# Side-chain replacements in a minibinder against a response regulatory domain

The target is a response regulatory domain-containing protein from Alphaproteobacteria.

Target sequence: MTERRRSRPPLILVVDDEAPLRMLAADIFEDAGYEVIAAASGPEALVLLNTRSDVRAVVTDVQMPGDPDGLGLARAFRERCPDCAIVVVSGRALPSAQELAADAAFMAKPYDTREIVATVDRLLAPTA

Starting binder: PSEIEERLRRFESFEEHMERLARKVAEENPDPKRRRDILYDFRRLQEKQYEEHRRNLEELYRQQ

A model of the two together, with the target as the first chain:
Amino acid sequence: MTERRRSRPPLILVVDDEAPLRMLAADIFEDAGYEVIAAASGPEALVLLNTRSDVRAVVTDVQMPGDPDGLGLARAFRERCPDCAIVVVSGRALPSAQELAADAAFMAKPYDTREIVATVDRLLAPTA
Amino acid sequence: PSEIEERLRRFESFEEHMERLARKVAEENPDPKRRRDILYDFRRLQEKQYEEHRRNLEELYRQQ
Repeated sequence: MTERRRSRPPLILVVDDEAPLRMLAADIFEDAGYEVIAAASGPEALVLLNTRSDVRAVVTDVQMPGDPDGLGLARAFRERCPDCAIVVVSGRALPSAQELAADAAFMAKPYDTREIVATVDRLLAPTA
Repeated sequence: PSEIEERLRRFESFEEHMERLARKVAEENPDPKRRRDILYDFRRLQEKQYEEHRRNLEELYRQQ
């Protein structure tokens, strides 16, 4: 690393009602050079999105107590940021692409930690 | 065959990261009670993820 770009790393919002999964996602994305904030529910995530205009990606579980769930959250975020990254994770193997926003990615739990980082990297390209 | 192997590899990779994270969190939290609570949550999650993994495999077999 000869010189930093002095630009801030992209900010990721991680949403999962299971604290260890929330911490895991924060850890792997921080190791990859992202800034991370976290929420334990859809409603908490919406509050953060309303107060943080610099969120560039959301990585959210589907099944969370409260309203919205992860799919509702993904839809709300896409409305707010059409060019941002959305990754939805689920312990169920069946959510179809039709249940997701067209530009969102889906990953089954347990996910490969390198694969989910690569997915976010790809979704945030090509403007660097 | 390759589907089962992929699922097993992903689960192993997940478990390795969870164990590393648990150690990191323990180092960052000097309060023994907080540390114990965090590690307990990690173990409960591992059991939950294992059971979901097994259930998903059973559903795949049932749909055959």

All structures and outcomes here are computed rather than measured, with each sequence change judged by how its predicted interface scores.

## Around the target's acidic residues

The first candidate makes the replacements F42I and K48E in binder helix 2, where Phe42 rests against the target's Pro20 and Met23, and Lys48 forms a salt bridge with its Glu18. It scores about level with the starting design, which remains the reference. Ile42 reaches only Pro20, and Glu48 has no lasting contact. New salt bridges from binder Arg20 to target Asp27 and Asp31 may offset these losses.

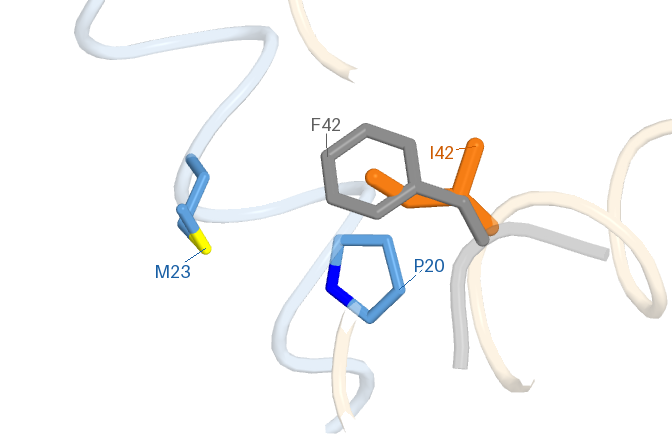
F42I beside target Pro20 and Met23, with the old side chain in gray, the new one in orange and target residues in blue. Throughout, dashed lines are the polar contacts of just the one model drawn; only those that persist from model to model count as bonds in the text.

In helix 1, R10F and K24M replace an arginine lying against target Asp112 and a lysine paired with target Asp27. The candidate is inferior by the score, and the model cannot place it reliably. Both replacements remove positive charge beside an acidic residue, which may be the cause.

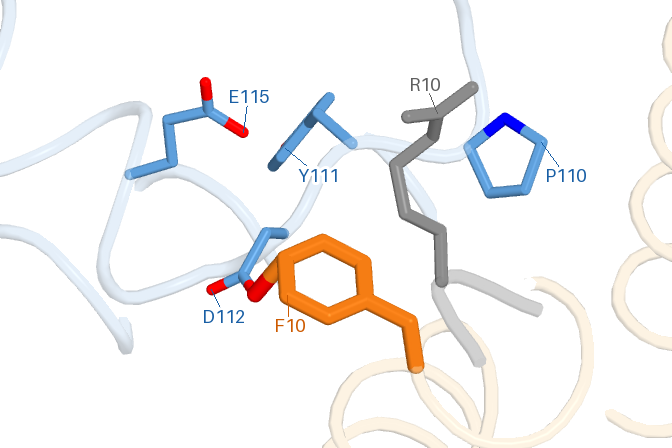
R10F with target Pro110, Tyr111, Asp112 and Glu115.

## The nonpolar patch and its border

F14G and V25I also alter helix 1. Phe14 covers the target's Leu21, Leu24 and Pro110, while Val25 only grazes its Met23. The pair scores far below the reference, and no dependable complex emerges. Glycine is the likelier cause, since it would leave a nonpolar surface uncovered and tends to destabilize helices.

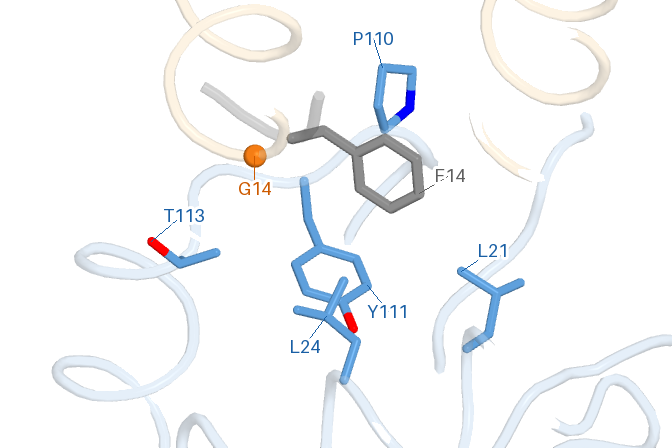
F14G with target Leu21, Leu24, Pro110, Tyr111 and Thr113.

Another candidate combines R10Y, at the binder's contact with target Asp112, and N56K, at a helix 2 position with no persistent partner. By the score it is far inferior, and its placement is uncertain. A rigid ring may suit this acidic edge less well than a flexible arginine, although Lys56 could also contribute.

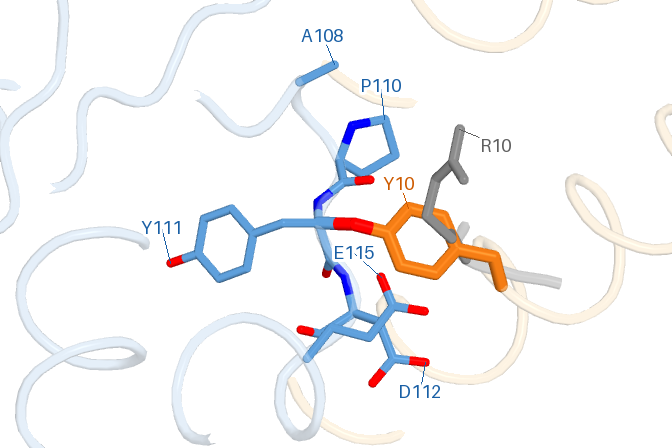
R10Y with target Ala108, Pro110, Tyr111, Asp112 and Glu115.

K24N and L45H change both helices, replacing the lysine that pairs with target Asp27 and the leucine that sits against target Glu18, Pro20 and Leu21. The score falls far below that of the reference, with no reliable binding arrangement. Asparagine is short and uncharged, so it cannot reproduce the salt bridge, and a histidine ring may fit poorly in the leucine's place.

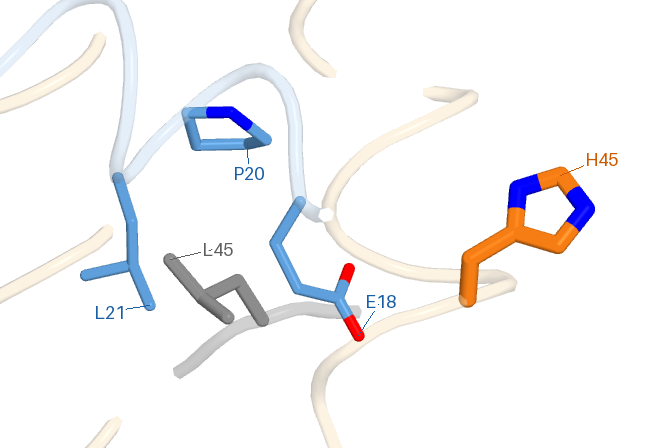
L45H, overlaid on the earlier design's pose, with target Glu18, Pro20 and Leu21.

The binder's Asp41 and Leu45, a turn apart in helix 2, both touch target Pro20. With D41E and L45N, the candidate is far inferior by the score and has no well-defined position on the target. Asparagine offers less nonpolar surface than leucine, which might weaken the packing, but its effect cannot be separated from that of the longer acid at position 41.

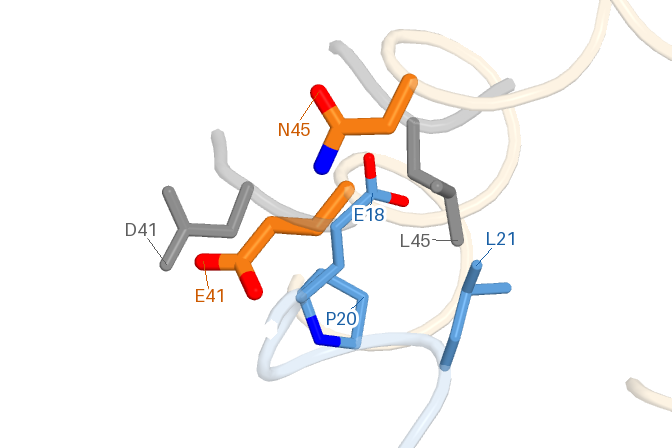
L45N and D41E with target Glu18, Pro20 and Leu21.

R10H and F14L replace the arginine next to target Asp112 and the phenylalanine over target Leu21, Leu24 and Pro110. This candidate scores below the reference, and its contacts cannot be assigned with confidence. Leucine is still hydrophobic but may lack the reach to span this patch, while histidine gives up most of arginine's charge.

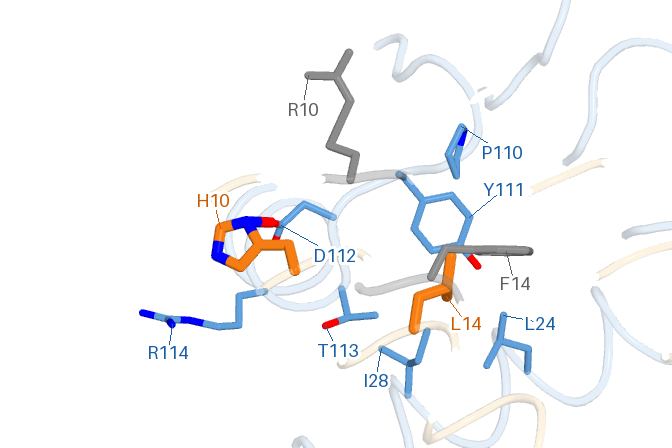
F14L and R10H with target Leu24, Ile28, Pro110, Tyr111, Asp112, Thr113 and Arg114.

The binder's own Leu21 lies against the target's Met23, Leu24 and Asp27, and its Gln49 brushes the target's Leu21, Lys109 and Pro110. The replacements L21Q and Q49D give a far inferior score and no trustworthy model of the complex. Both increase polarity beside largely nonpolar side chains, where shedding water is probably costly.

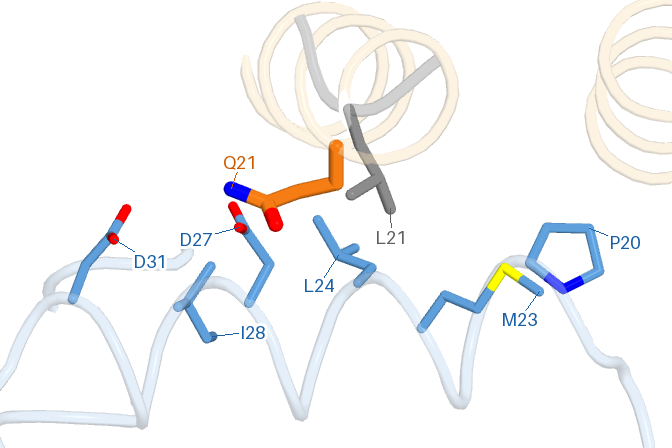
Binder L21Q, overlaid on the earlier design's pose, with target Pro20, Met23, Leu24, Asp27, Ile28 and Asp31.

F14M and L45E act on either side of target Leu21, which both old residues touch. Phe14 also meets target Leu24 and Pro110, and Leu45 meets target Glu18 and Pro20. The candidate scores above the reference and takes its place, so both replacements carry forward. Met14 keeps Leu24 and Pro110, and exchanges Leu21 for Tyr111. Binder Arg9 gains a salt bridge to target Glu115, and binder Val25 settles against target Met23. Glu45 still packs on Pro20 and Leu21, though it brings a negative charge close to Glu18. Methionine's long, flexible chain may let helix 1 seat better, but neither replacement is tested alone.

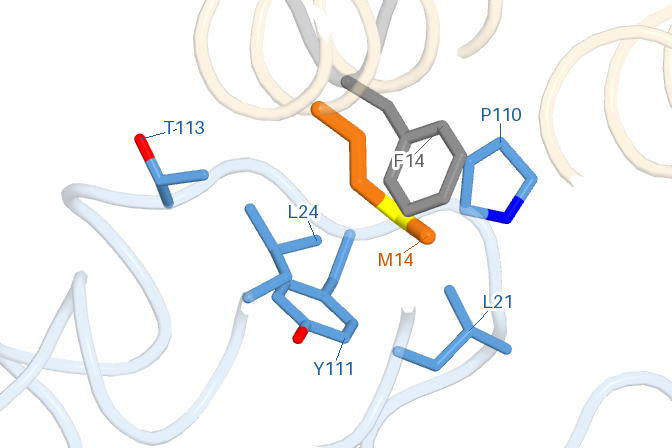
F14M with target Leu21, Leu24, Pro110, Tyr111 and Thr113.

L21Y and E45Y put tyrosines in place of the binder leucine on target Met23, Leu24 and Asp27 and the glutamate on target Pro20 and Leu21. Against the new reference, the candidate is far inferior by the score, and no clear docking is predicted. Removing the like charge near target Glu18 is thus not enough in this pairing, perhaps because one or both rings are too bulky.

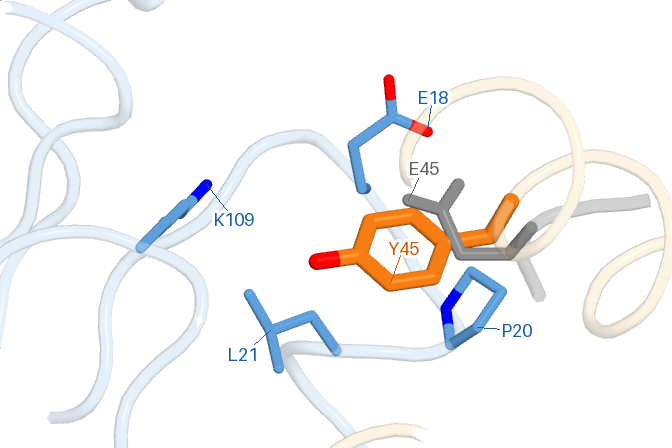
E45Y with target Glu18, Pro20, Leu21 and Lys109.

## The loops at Gly91 and Pro110 and the adjoining helices

In the reference, binder Arg10 packs against target Tyr111 and Asp112, and binder Asp41 only skims target Pro20. A candidate with R10T and D41Q scores below it. Thr10 keeps both partners, and Gln41 stays marginal. However, binder Arg9 loses its salt bridges to target Asp112 and Glu115, and binder Met14 leaves target Tyr111. These losses seem to outweigh new packing by binder Met18, Glu52 and His53.

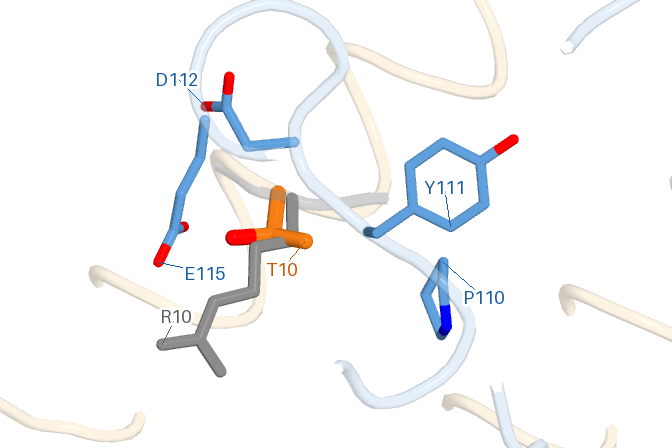
R10T with target Pro110, Tyr111, Asp112 and Glu115.

F11R and K24Y replace a ring resting on target Pro110 and the lysine bridging to target Asp27. The result is far inferior by the score, with the binder's position left unresolved. Each probably mismatches its partner, as arginine brings charge to a nonpolar proline and tyrosine has none to offer the aspartate.

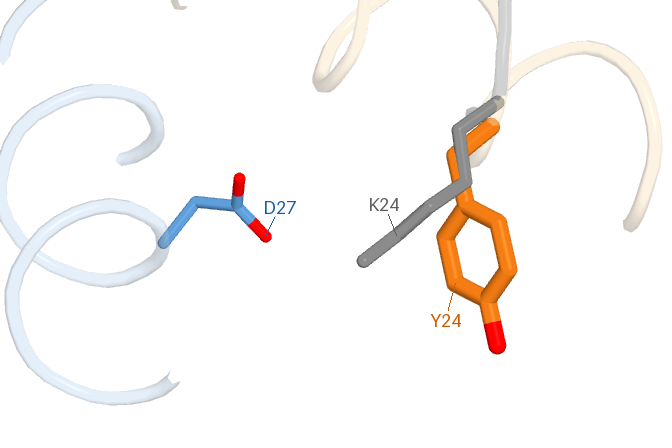
K24Y, overlaid on the earlier design's pose, with target Asp27.

M18L changes a helix 1 residue that touches target Pro20, and E52I a helix 2 residue that just reaches target Gly91. This candidate scores far above the reference and succeeds it, with both replacements retained. Leu18 packs against the target's Leu21 and Leu24, and Ile52 against its Gly91. Binder Met14 regains target Leu21, and binder His53 meets target Pro110. The likely explanation is a more continuous nonpolar contact, with leucine fitting among leucines and isoleucine covering backbone that glycine leaves exposed. The share of each is unknown.

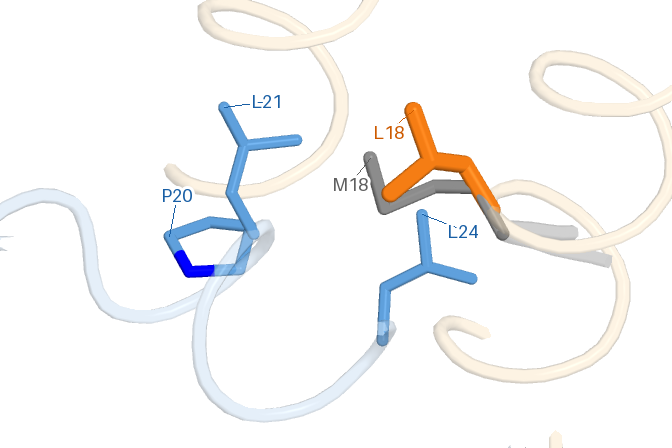
M18L with target Pro20, Leu21 and Leu24.

## The Asp112 region and the flanks of helix 2

Binder Arg10 now forms a salt bridge with target Glu115 as well as touching Tyr111 and Asp112, whereas binder Arg23 has no regular partner. With R10N and R23H, the score is essentially unchanged, and the reference stands. Asn10 keeps the packing without the salt bridge, His23 stays out of contact, and binder Glu6 comes near the like-charged Glu115. A charge at position 10 appears dispensable here, possibly because binder Arg9 still serves the acidic patch.

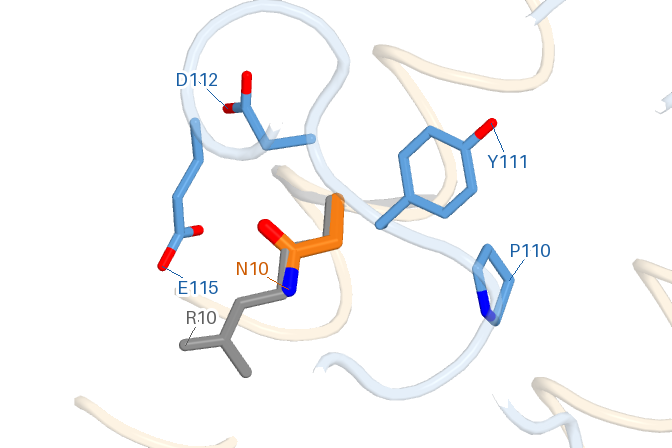
R10N with target Pro110, Tyr111, Asp112 and Glu115.

R10F replaces the same arginine, this time alongside R55M, where the binder lightly contacts target Arg92. The candidate is far inferior by the score. Phe10 lies against target Tyr111, Asp112 and Glu115, Met55 has no stable partner, and binder Met14 loses target Leu21. Since asparagine is tolerated, the lost salt bridge alone is an unlikely explanation. A hydrophobic ring against acidic side chains is more plausible, though Met55 may share the cost.

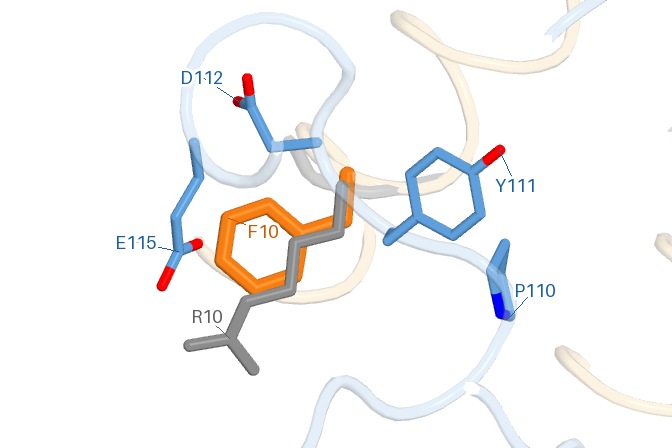
R10F with target Pro110, Tyr111, Asp112 and Glu115.

S13T and I52L are chemically conservative replacements. Binder Ser13 touches target Asp112 and hydrogen-bonds to both the backbone and side chain of target Thr113, while Ile52 covers target Gly91. The candidate scores far below the reference. Thr13 keeps only the backbone hydrogen bond, and binder Arg10 loses target Tyr111, whereas Leu52 retains Gly91 and adds target Lys109. The losses cluster around position 13, suggesting that threonine's extra methyl group disturbs a close fit.

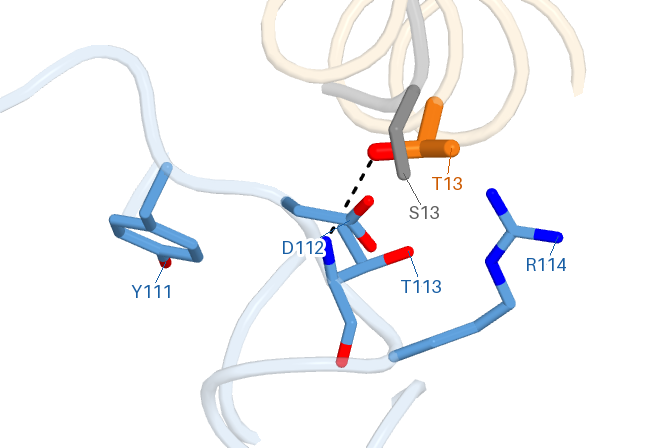
S13T with target Tyr111, Asp112, Thr113 and Arg114.

F42V and N56H alter the helix 2 phenylalanine on target Pro20 and Met23 and an asparagine at the fringe of target Lys109. This candidate is far inferior by the score and yields no convincing complex. Valine may be too small to cover the site, but isoleucine is tolerated in the starting background despite losing Met23, so the contacts do not fully explain the drop.

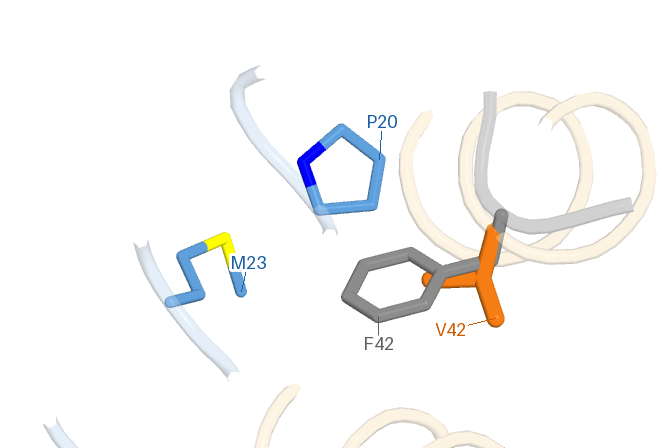
F42V with target Pro20 and Met23.

## What the target wants from a binder

The best design overall carries F14M, M18L, L45E and E52I. It scores far above the starting design, and its interface is predicted with confidence.

Final binder: PSEIEERLRRFESMEEHLERLARKVAEENPDPKRRRDILYDFRREQEKQYEIHRRNLEELYRQQ

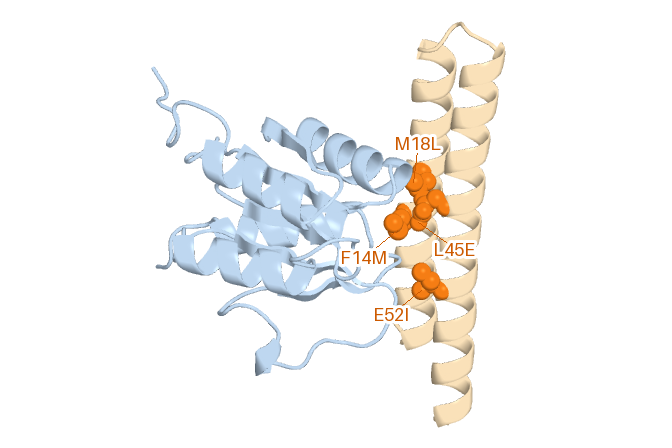
The final complex, with the target in pale blue, the binder in pale orange and side chains that differ from the start as orange spheres.

The predictions favor close nonpolar packing over the target's Pro20, Leu21, Met23, Leu24 and Pro110. The binder supplies this through flexible Met14, aliphatic Leu18 and Leu21, and aromatic Phe11 and Phe42. Its Ile52 and His53 extend the contact to target Gly91 and Pro110. Glutamate is accommodated at binder position 45, perhaps because its methylene groups pack while binder Lys48, paired with target Glu18, tempers the repulsion.

At the rim, the predictions favor positive side chains facing the target's acids, with binder Lys24 at Asp27 and binder Arg9 at Asp112 and Glu115. A small hydroxyl side chain at binder position 13 and a histidine at 17 provide hydrogen bonds to target Thr113. Binder position 10 accepts arginine or asparagine.

Because every candidate changes two residues, the cautions are tentative. On the binder, the predictions disfavor rings or threonine at 10, arginine at 11, threonine at 13, glycine or leucine at 14, glutamine or tyrosine at 21, loss of the charge at 24, valine at 42, and histidine, asparagine or tyrosine at 45.